Client: I have an antibody Fv designed against a bacterial ferrous iron transporter FeoA-like domain-containing protein. How does it sit?

Target: MNLLEAEEGKEYIVKEILTDDEELNAFLFSLGCYSGEPITVISHLKGGCVVSIKDGRYNMDTDLAKAISI

Starting design: VH: QVQLVQSGAEVKKPGASVKVSCKAFGYTDTTDNEHWVRQAPGQGLEWVGWISYNLSVRNYAQKFQGRVTMTRDTSISTAYMELSRLRSDDTAVYYCARSKRPGIKTSIWGQGTMVTVSS VL: DIQMTQSPSSVSASVGDRVTIACRASESIENEVNWYQQRPGKAPQLLIYATENLHSGVPSRFSGSGSGTDFTLTINSLQPEDFATYYCQQGLSSEPTFGGGTKLEIK

The predicted pose of the binder on its target:
Amino acid sequence: MNLLEAEEGKEYIVKEILTDDEELNAFLFSLGCYSGEPITVISHLKGGCVVSIKDGRYNMDTDLAKAISI
Amino acid sequence: QVQLVQSGAEVKKPGASVKVSCKAFGYTDTTDNEHWVRQAPGQGLEWVGWISYNLSVRNYAQKFQGRVTMTRDTSISTAYMELSRLRSDDTAVYYCARSKRPGIKTSIWGQGTMVTVSS
Amino acid sequence: DIQMTQSPSSVSASVGDRVTIACRASESIENEVNWYQQRPGKAPQLLIYATENLHSGVPSRFSGSGSGTDFTLTINSLQPEDFATYYCQQGLSSEPTFGGGTKLEIK
């Protein structure tokens, strides 16, 4: 399942990031978004979702949220 | 040399919105992230947010959540910050700046855009 | 949020003086502090990143040190162009935060 299917407020563990963009993967890693790390969807939006990773909140678009397997 | 050139000063009424532009000239690193920082008259620097280079991730300071939208049009090398439901305490100079990663140094800054909110 | 506390808020000094500006974080930020200079009416400019690394083109009279929660910017042999406001900024957390600034004035 992916972030778009996640229950709001429930903590999940990232399984994998399904992108072939190495710079994006390095950027997400710098936020703490990578396999084995906790992630929570705070709210679903029309164009993606707001997620909580470590001490930060991030607006992720729909395509990226679909690429984050949990 | 890279240069960030911002749109001109704006005067707005409370409750309105403002959209500030930031155009990059010279060498453009397509993996740079765009930051926005503001400075109220006589005050220090306050971070507003950033948008990732590929437009898929945005991070806004808590106090601006729900009022700020950051976008980029890479075809014209231009980033935008839109702030809605303006209040008098939003009066500030708004700067754009670039970095490779969040939390990493911002070495290239725009000249600033004065936004004045008055009734 | 990580709070950054700068001291002093202002300092008066003469050309040729040595000045030290302190910055304290509310929790450990390892070595993730940056320093900016802002001249009146101008945008901030990066001086130092990751505590001690001089940004390209910054004179060697500027130096930074510290770790954990306590950091300093030192300016050796002040020059007329160094009279400005200086800001520290933590780059560790997802929400970068700035210190309140230190205004360096000519005595």
């Amino acid at each position: 399942m992916n972030l778009l299917e996640a229950e709001e407020g429930k903590e999940y563990i990232v399984k994998e990031i399904l992108t072939d963009d190495e710079e994006l993967n390095a950027f997400l890693f710098s936020l703490g978004c990578y396999s084995g790390e906790p992630i929570t969807v705070i709210s679903h939006l029309k164009g993606g979702c707001v997620v909580s990773i470590k001490d930060g909140r991030y607006n992720m678009d729909t395509d990226l949220a679909k690429a984050i397997s949990i | 040399q890279v240069q960030l050139v911002q749109s001109g000063a704006e005067v707005k009424k409370p409750g309105a919105s403002v959209k500030v532009s930031c155009k990059a000239f010279g060498y453009t690193d397509t993996t740079d992230n765009e930051h926005w920082v503001r400075q109220a008259p006589g005050q220090g620097l306050e971070w507003v947010g950033w948008i990732s280079y590929n437009l898929s991730v945005r991070n806004y300071a808590q106090k601006f959540q729900g009022r700020v939208t950051m976008t980029r049009d890479t075809s014209i090398s231009t980033a935008y910050m839109e702030l809605s439901r303006l209040r008098s305490d939003d009066t500030a100079v708004y700067y754009c700046a670039r970095s490779k990663r969040p939390g990493i140094k911002t070495s290239i800054w725009g000249q600033g855009t004065m936004v004045t909110v008055s009734s | 949020d990580i709070q950054m506390t700068q001291s002093p808020s202002s300092v008066s000094a003469s050309v040729g003086d040595r000045v030290t500006i302190a910055c304290r974080a509310s929790e450990s930020i390892e070595n993730e502090v940056n320093w900016y200079q802002q001249r009146p009416g101008k945008a901030p400019q990066l001086l130092i990143y990751a505590t001690e690394n001089l940004h390209s083109g910054v004179p060697s009279r500027f130096s930074g040190s510290g770790s954990g929660t306590d950091f300093t910017l030192t300016i050796n042999s002040l020059q007329p162009e160094d009279f400005a406001t200086y800001y520290c900024q933590q780059g560790l957390s997802s929400e970068p935060t700035f210190g309140g600034g230190t205004k360096l004035e000519i005595k």

Consultant: All structures and binding outcomes here are computed, and none has been measured. Numbering is sequential along each chain, and "heavy" or "light" marks an antibody residue.

CDR-H2 supplies most of the interface. Heavy Ser56 and Arg58 form backbone-to-backbone hydrogen bonds with target strand residues Asp61 and Asn59, while heavy Tyr53 hydrogen-bonds to target Asp21. Heavy Asn33, Trp50, Ser52, Val57 and Pro102 gather around Phe27 on a target helix. Target Tyr58 meets heavy Trp50, Val57 and Asn59, plus light Ser94.

Client: Does heavy T31K make this a better or a worse binder?

Consultant: A worse one, by prediction. Heavy Thr31 in CDR-H1 rests against target Glu23. Lysine might seem to suit that acidic neighbor, but the variant cannot be placed reliably, so the cause is unclear.

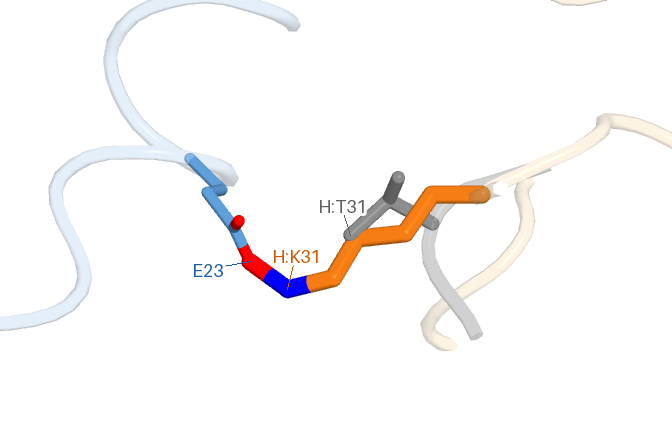
Heavy T31K beside target Glu23, with the old side chain gray, the new one orange and target residues blue. The close-ups each come from a single predicted structure, whose polar contacts are dashed; the discussion ignores those that don't recur across predictions.

Client: How does heavy N33W look for binding?

Consultant: Poor; predicted binding deteriorates. Heavy Asn33 lies against target Phe27, and with tryptophan no dependable pose emerges. The double ring may be too bulky here.

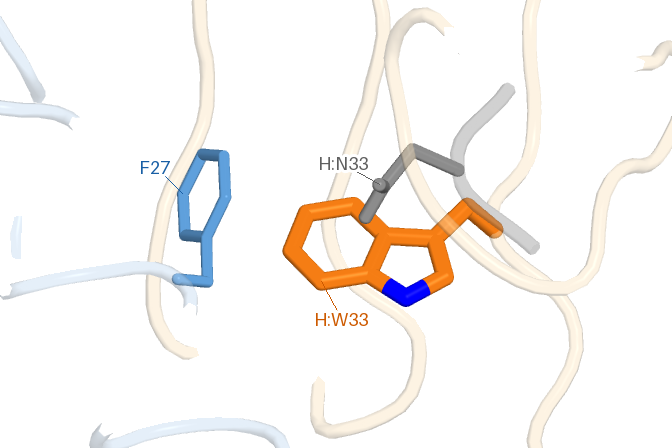
Heavy N33W beside target Phe27.

Client: Does heavy T31K/L55G/R58T disrupt association with the target?

Consultant: No, association is predicted to improve, and this becomes the reference, the design that subsequent mutations build on and are compared with. Heavy Thr58 keeps the backbone bond to target Asn59 and adds another hydrogen bond to it, as suits a short hydroxyl side chain. Heavy Lys31 contacts target Glu23 as threonine does, and heavy Gly55, like leucine, only grazes target Asp61. The added bond may help, but this trial cannot apportion credit.

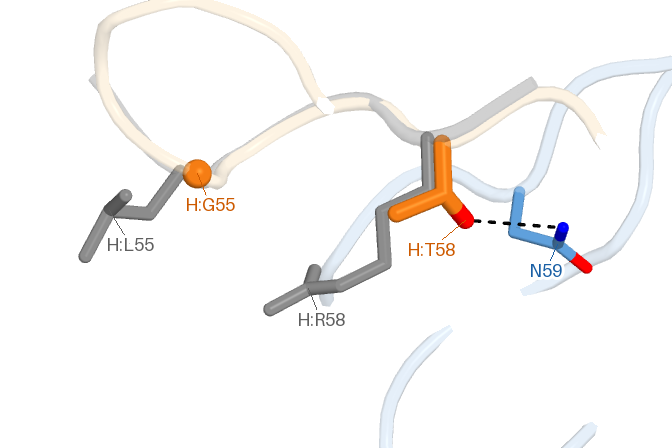
Heavy R58T and L55G with target Asn59.

Client: Is the binder better or worse with heavy W50F/Y53S plus light S94N?

Consultant: Worse, as modelled. Heavy Phe50 still reaches target Phe27 but loses tryptophan's contacts with target Leu31 and Tyr58. Heavy Ser53 gives up tyrosine's packing and its hydrogen bond to the target Leu24 backbone. Light Asn94 stays against target Tyr58, so shrinking the aromatics is the likelier cost.

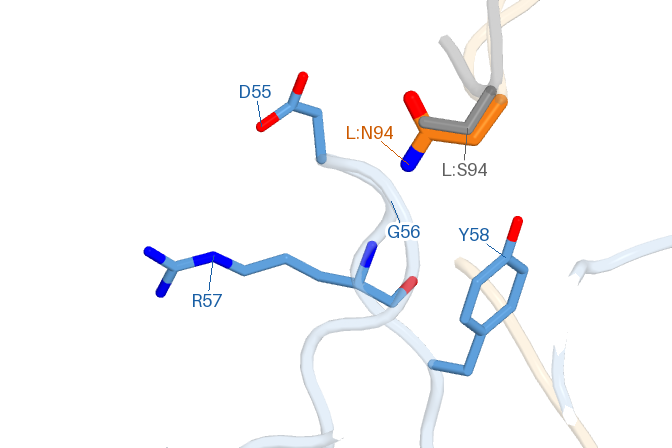
Light S94N with target Asp55, Gly56, Arg57 and Tyr58.

Client: What is the binding outlook for heavy N33I/Y53K/V57S?

Consultant: Very poor; computed binding falls sharply. In the reference, heavy Asn33 brushes target Phe27, while heavy Tyr53 and Val57 press against it. The variant has no trustworthy pose, but charged and polar replacements for the latter pair plausibly strip hydrophobic cover from that ring.

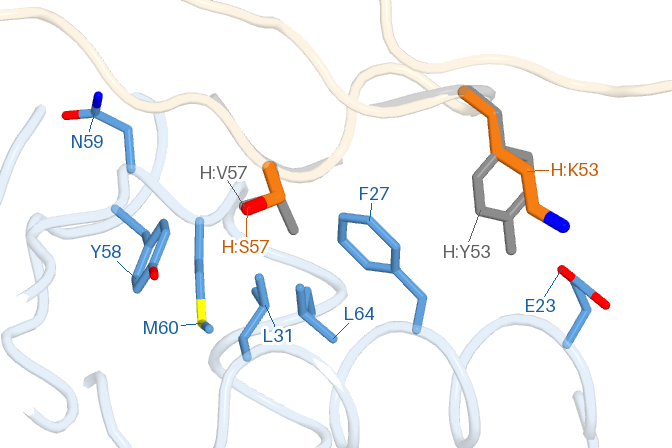
Heavy V57S and Y53K laid onto the reference pose, with target residues including Glu23, Phe27 and Tyr58.

Client: Does heavy N33F/R101G/I104F disrupt association?

Consultant: Yes, severely, in the prediction. In the reference, heavy Arg101 of CDR-H3 forms a salt bridge with target Glu23, heavy Asn33 skims target Phe27, and heavy Ile104 has no stable contact. Glycine cannot keep that bridge, though without a reliable pose no single mutation can be blamed.

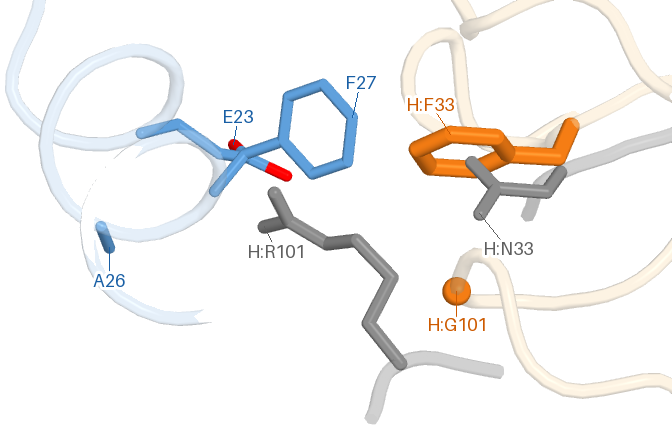
Heavy N33F and R101G with target Glu23, Ala26 and Phe27.

Client: Does heavy N33Y alone give a better or a worse binder?

Consultant: A far worse one is predicted. Asparagine only just reaches target Phe27, and the tyrosine variant cannot be positioned with confidence. Its ring or its hydroxyl may be hard to accommodate in this setting.

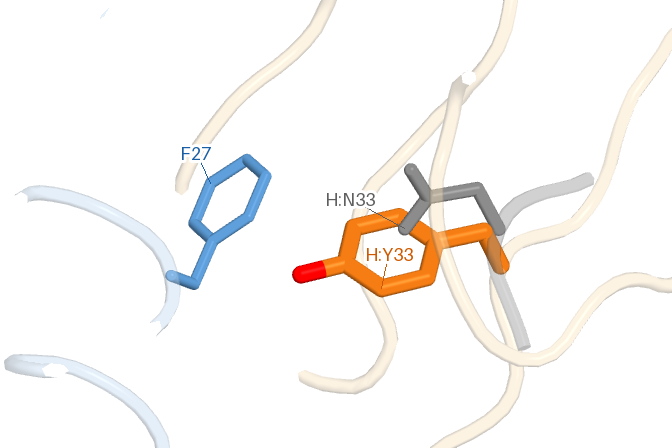
Heavy N33Y beside target Phe27.

Client: How does heavy N33F/V57M look?

Consultant: Promising: modelled binding improves, and this is the new reference. Heavy Phe33 turns a glancing contact with target Phe27 into proper packing. Heavy Met57 retains valine's contacts with target Phe27 and Tyr58 and extends to target Leu28, Met60 and Leu64. Its long, flexible side chain seems suited to this hydrophobic patch spanning helices and strand, though neither mutation is tested alone.

Elsewhere, heavy Lys31 gains a salt bridge with target Asp21, and heavy Tyr53 settles against the same residue. Heavy Trp50 loses target Leu31, and heavy Ser52 loses target Phe27.

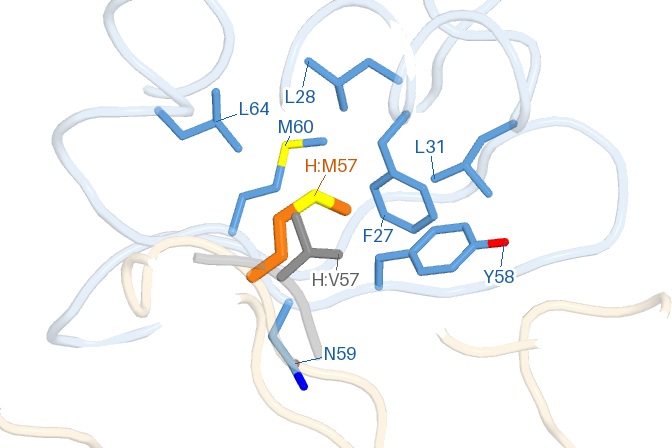
Heavy V57M with target residues including Phe27, Leu28, Tyr58, Met60 and Leu64.

Client: Does heavy R101S interfere with association?

Consultant: Yes, predicted association weakens. Heavy Arg101 now only grazes target Ser30, and serine makes no lasting contact. A hydrogen bond between light Ser94 and target Tyr58 also disappears, so the arginine may support the interface indirectly.

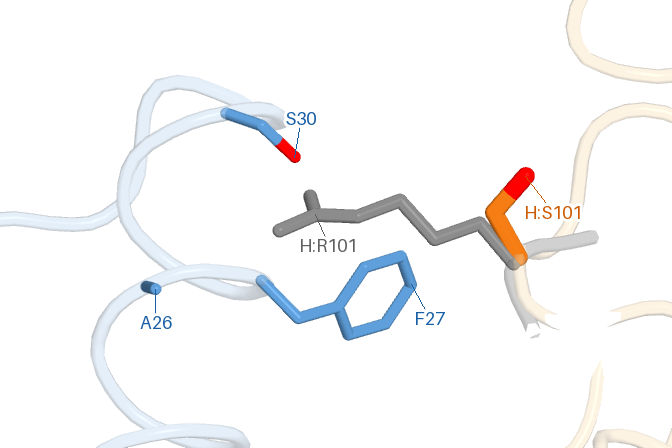
Heavy R101S with target Ala26, Phe27 and Ser30.

Client: Would light S94P make a better or a worse binder?

Consultant: A better one, as computed, and it joins the reference. This CDR-L3 position trades its hydrogen bond to target Tyr58 for packing against target Leu31. Proline's nonpolar ring suits leucine and may also steady the loop.

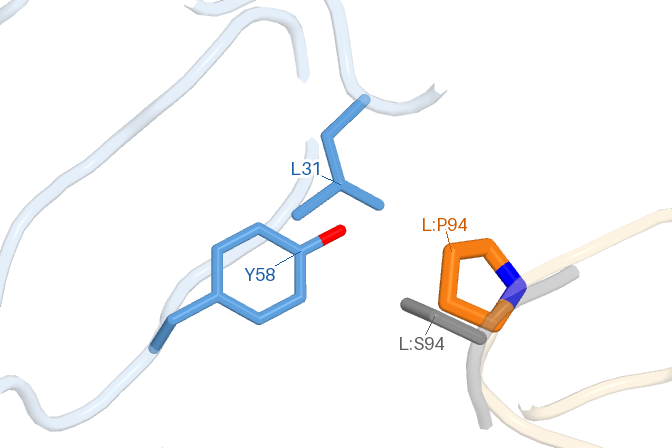
Light S94P with target Leu31 and Tyr58.

Client: How does binding fare with heavy S56I?

Consultant: Very poorly; predicted binding drops steeply. Isoleucine keeps serine's backbone bond to target Asp61 and its contact with target Leu64, and adds packing against that aspartate. A branched hydrocarbon may crowd the carboxylate or shield it from water, so added contact need not help.

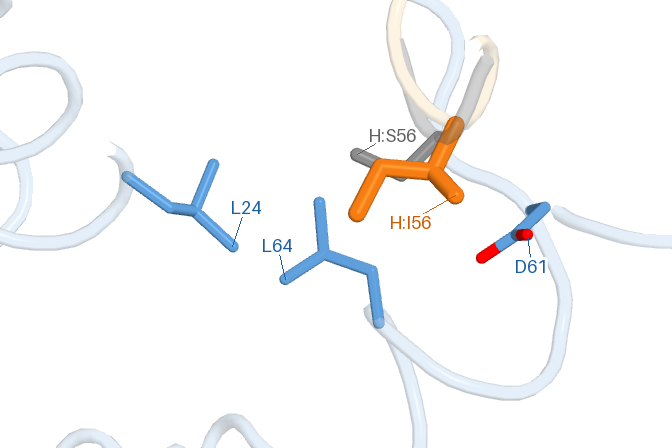
Heavy S56I with target Leu24, Asp61 and Leu64.

Client: Is association disrupted by heavy K31E/N59L?

Consultant: Yes, it is expected to weaken. Heavy Glu31 loses lysine's salt bridge with target Asp21 and puts negative charge near target Glu23. Heavy Leu59 lies against target Tyr58, as asparagine does. Charge reversal is the more plausible cause, although it is not isolated.

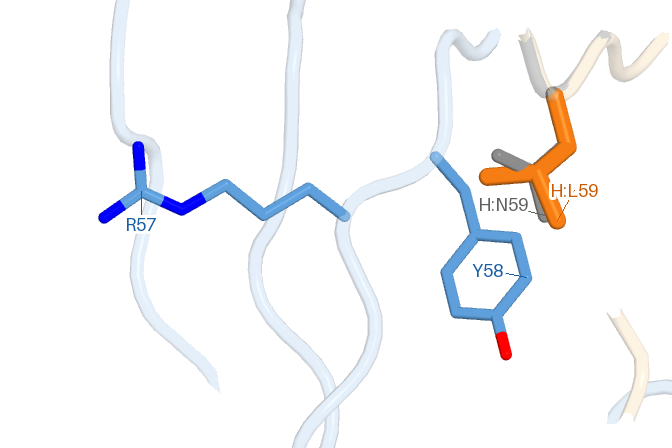
Heavy N59L with target Arg57 and Tyr58.

Client: Does heavy I104F leave the binder better or worse?

Consultant: Worse, by prediction. Neither isoleucine nor phenylalanine touches the target consistently, so the contacts do not explain this result.

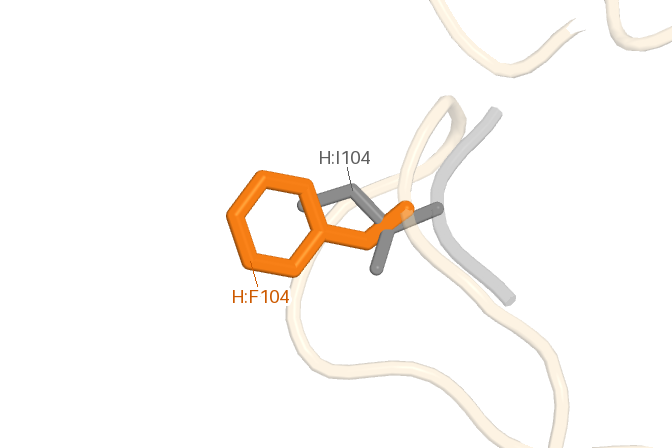
Heavy I104F, with no target residue near enough to draw.

Client: How does heavy R101G with light E30N look for binding?

Consultant: Poor; modelled binding declines. Glycine loses heavy Arg101's faint contacts with target Ala26 and Ser30, while light position 30 has no persistent contact either way. Since serine also fares worse at heavy 101, losing arginine may be the shared cost.

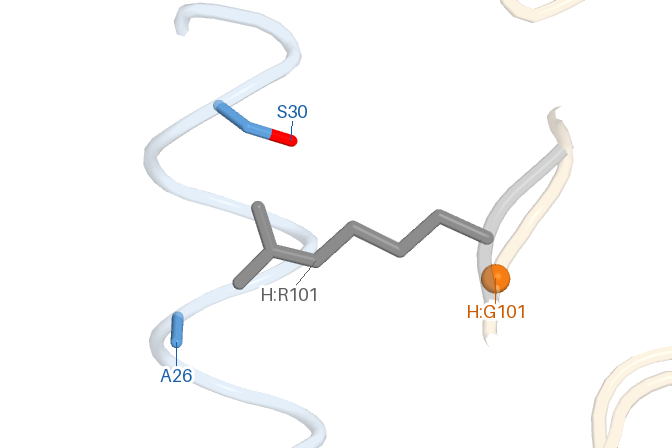
Heavy R101G with target Ala26 and Ser30.

Client: Does heavy T58L disrupt association?

Consultant: Yes, the predicted loss is large. The backbone bond to target Asn59 survives, but threonine's additional hydrogen bond gives way to simple packing. This suggests that the target's amide prefers a small polar partner.

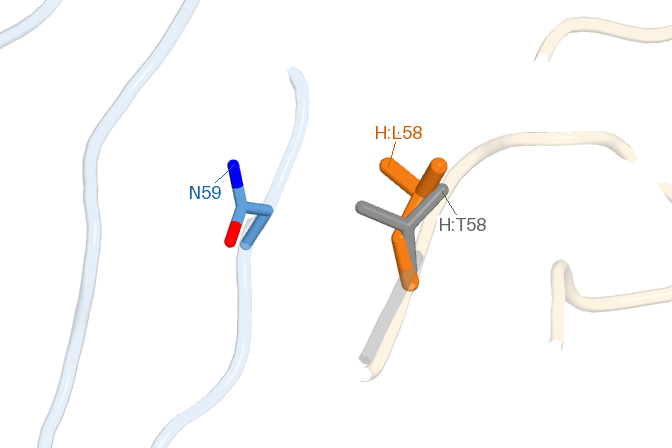
Heavy T58L beside target Asn59.

Client: Is the binder better or worse with heavy F33Y?

Consultant: Far worse, as computed. Both rings lie against target Phe27, so the contacts alone do not explain it. The added hydroxyl may be crowded or buried without a partner, which would also fit heavy N33Y.

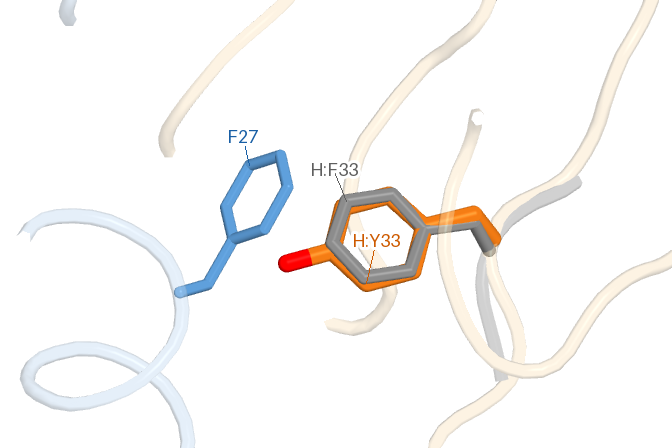
Heavy F33Y beside target Phe27.

Client: Which design comes out best overall?

Consultant: The one carrying heavy T31K/N33F/L55G/V57M/R58T and light S94P. It is predicted to bind far better than the start, with a confidently modelled interface.

Final design: VH: QVQLVQSGAEVKKPGASVKVSCKAFGYTDTKDFEHWVRQAPGQGLEWVGWISYNGSMTNYAQKFQGRVTMTRDTSISTAYMELSRLRSDDTAVYYCARSKRPGIKTSIWGQGTMVTVSS VL: DIQMTQSPSSVSASVGDRVTIACRASESIENEVNWYQQRPGKAPQLLIYATENLHSGVPSRFSGSGSGTDFTLTINSLQPEDFATYYCQQGLSPEPTFGGGTKLEIK

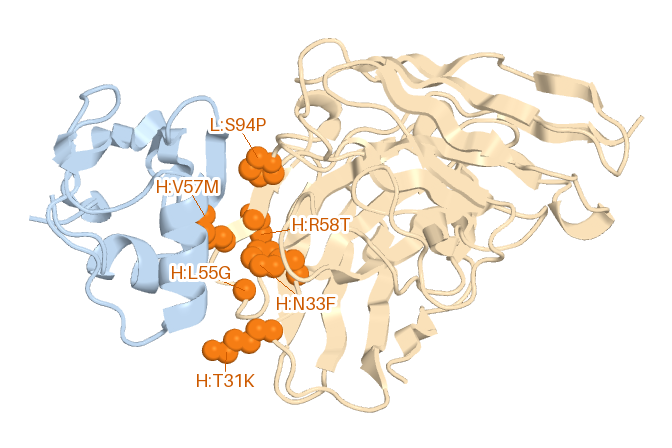
The whole final complex, with the target pale blue, the binder pale orange and side chains that differ from the start as orange spheres.

Client: What does this target want from a binder?

Consultant: The predictions favor hydrophobic cover for target Phe27, supplied by heavy Phe33, Trp50, Met57 and Pro102. The flexible methionine also reaches the neighboring nonpolar patch, and light Pro94 covers target Leu31. Along the target strand, they favor small polar residues at heavy 56 and 58 that keep the backbone pairing, with threonine adding a hydrogen bond to target Asn59. At target Asp21, they favor heavy Tyr53 and a positive heavy Lys31, although that lysine is unfavorable when introduced alone.

They argue against tyrosine or tryptophan at heavy 33, bulky hydrocarbons at heavy 56 or 58, phenylalanine at heavy 104, and removing heavy Arg101. Less certainly, since these come from combined mutations, they also disfavor negative charge at heavy 31 and smaller side chains at heavy 50 and 53.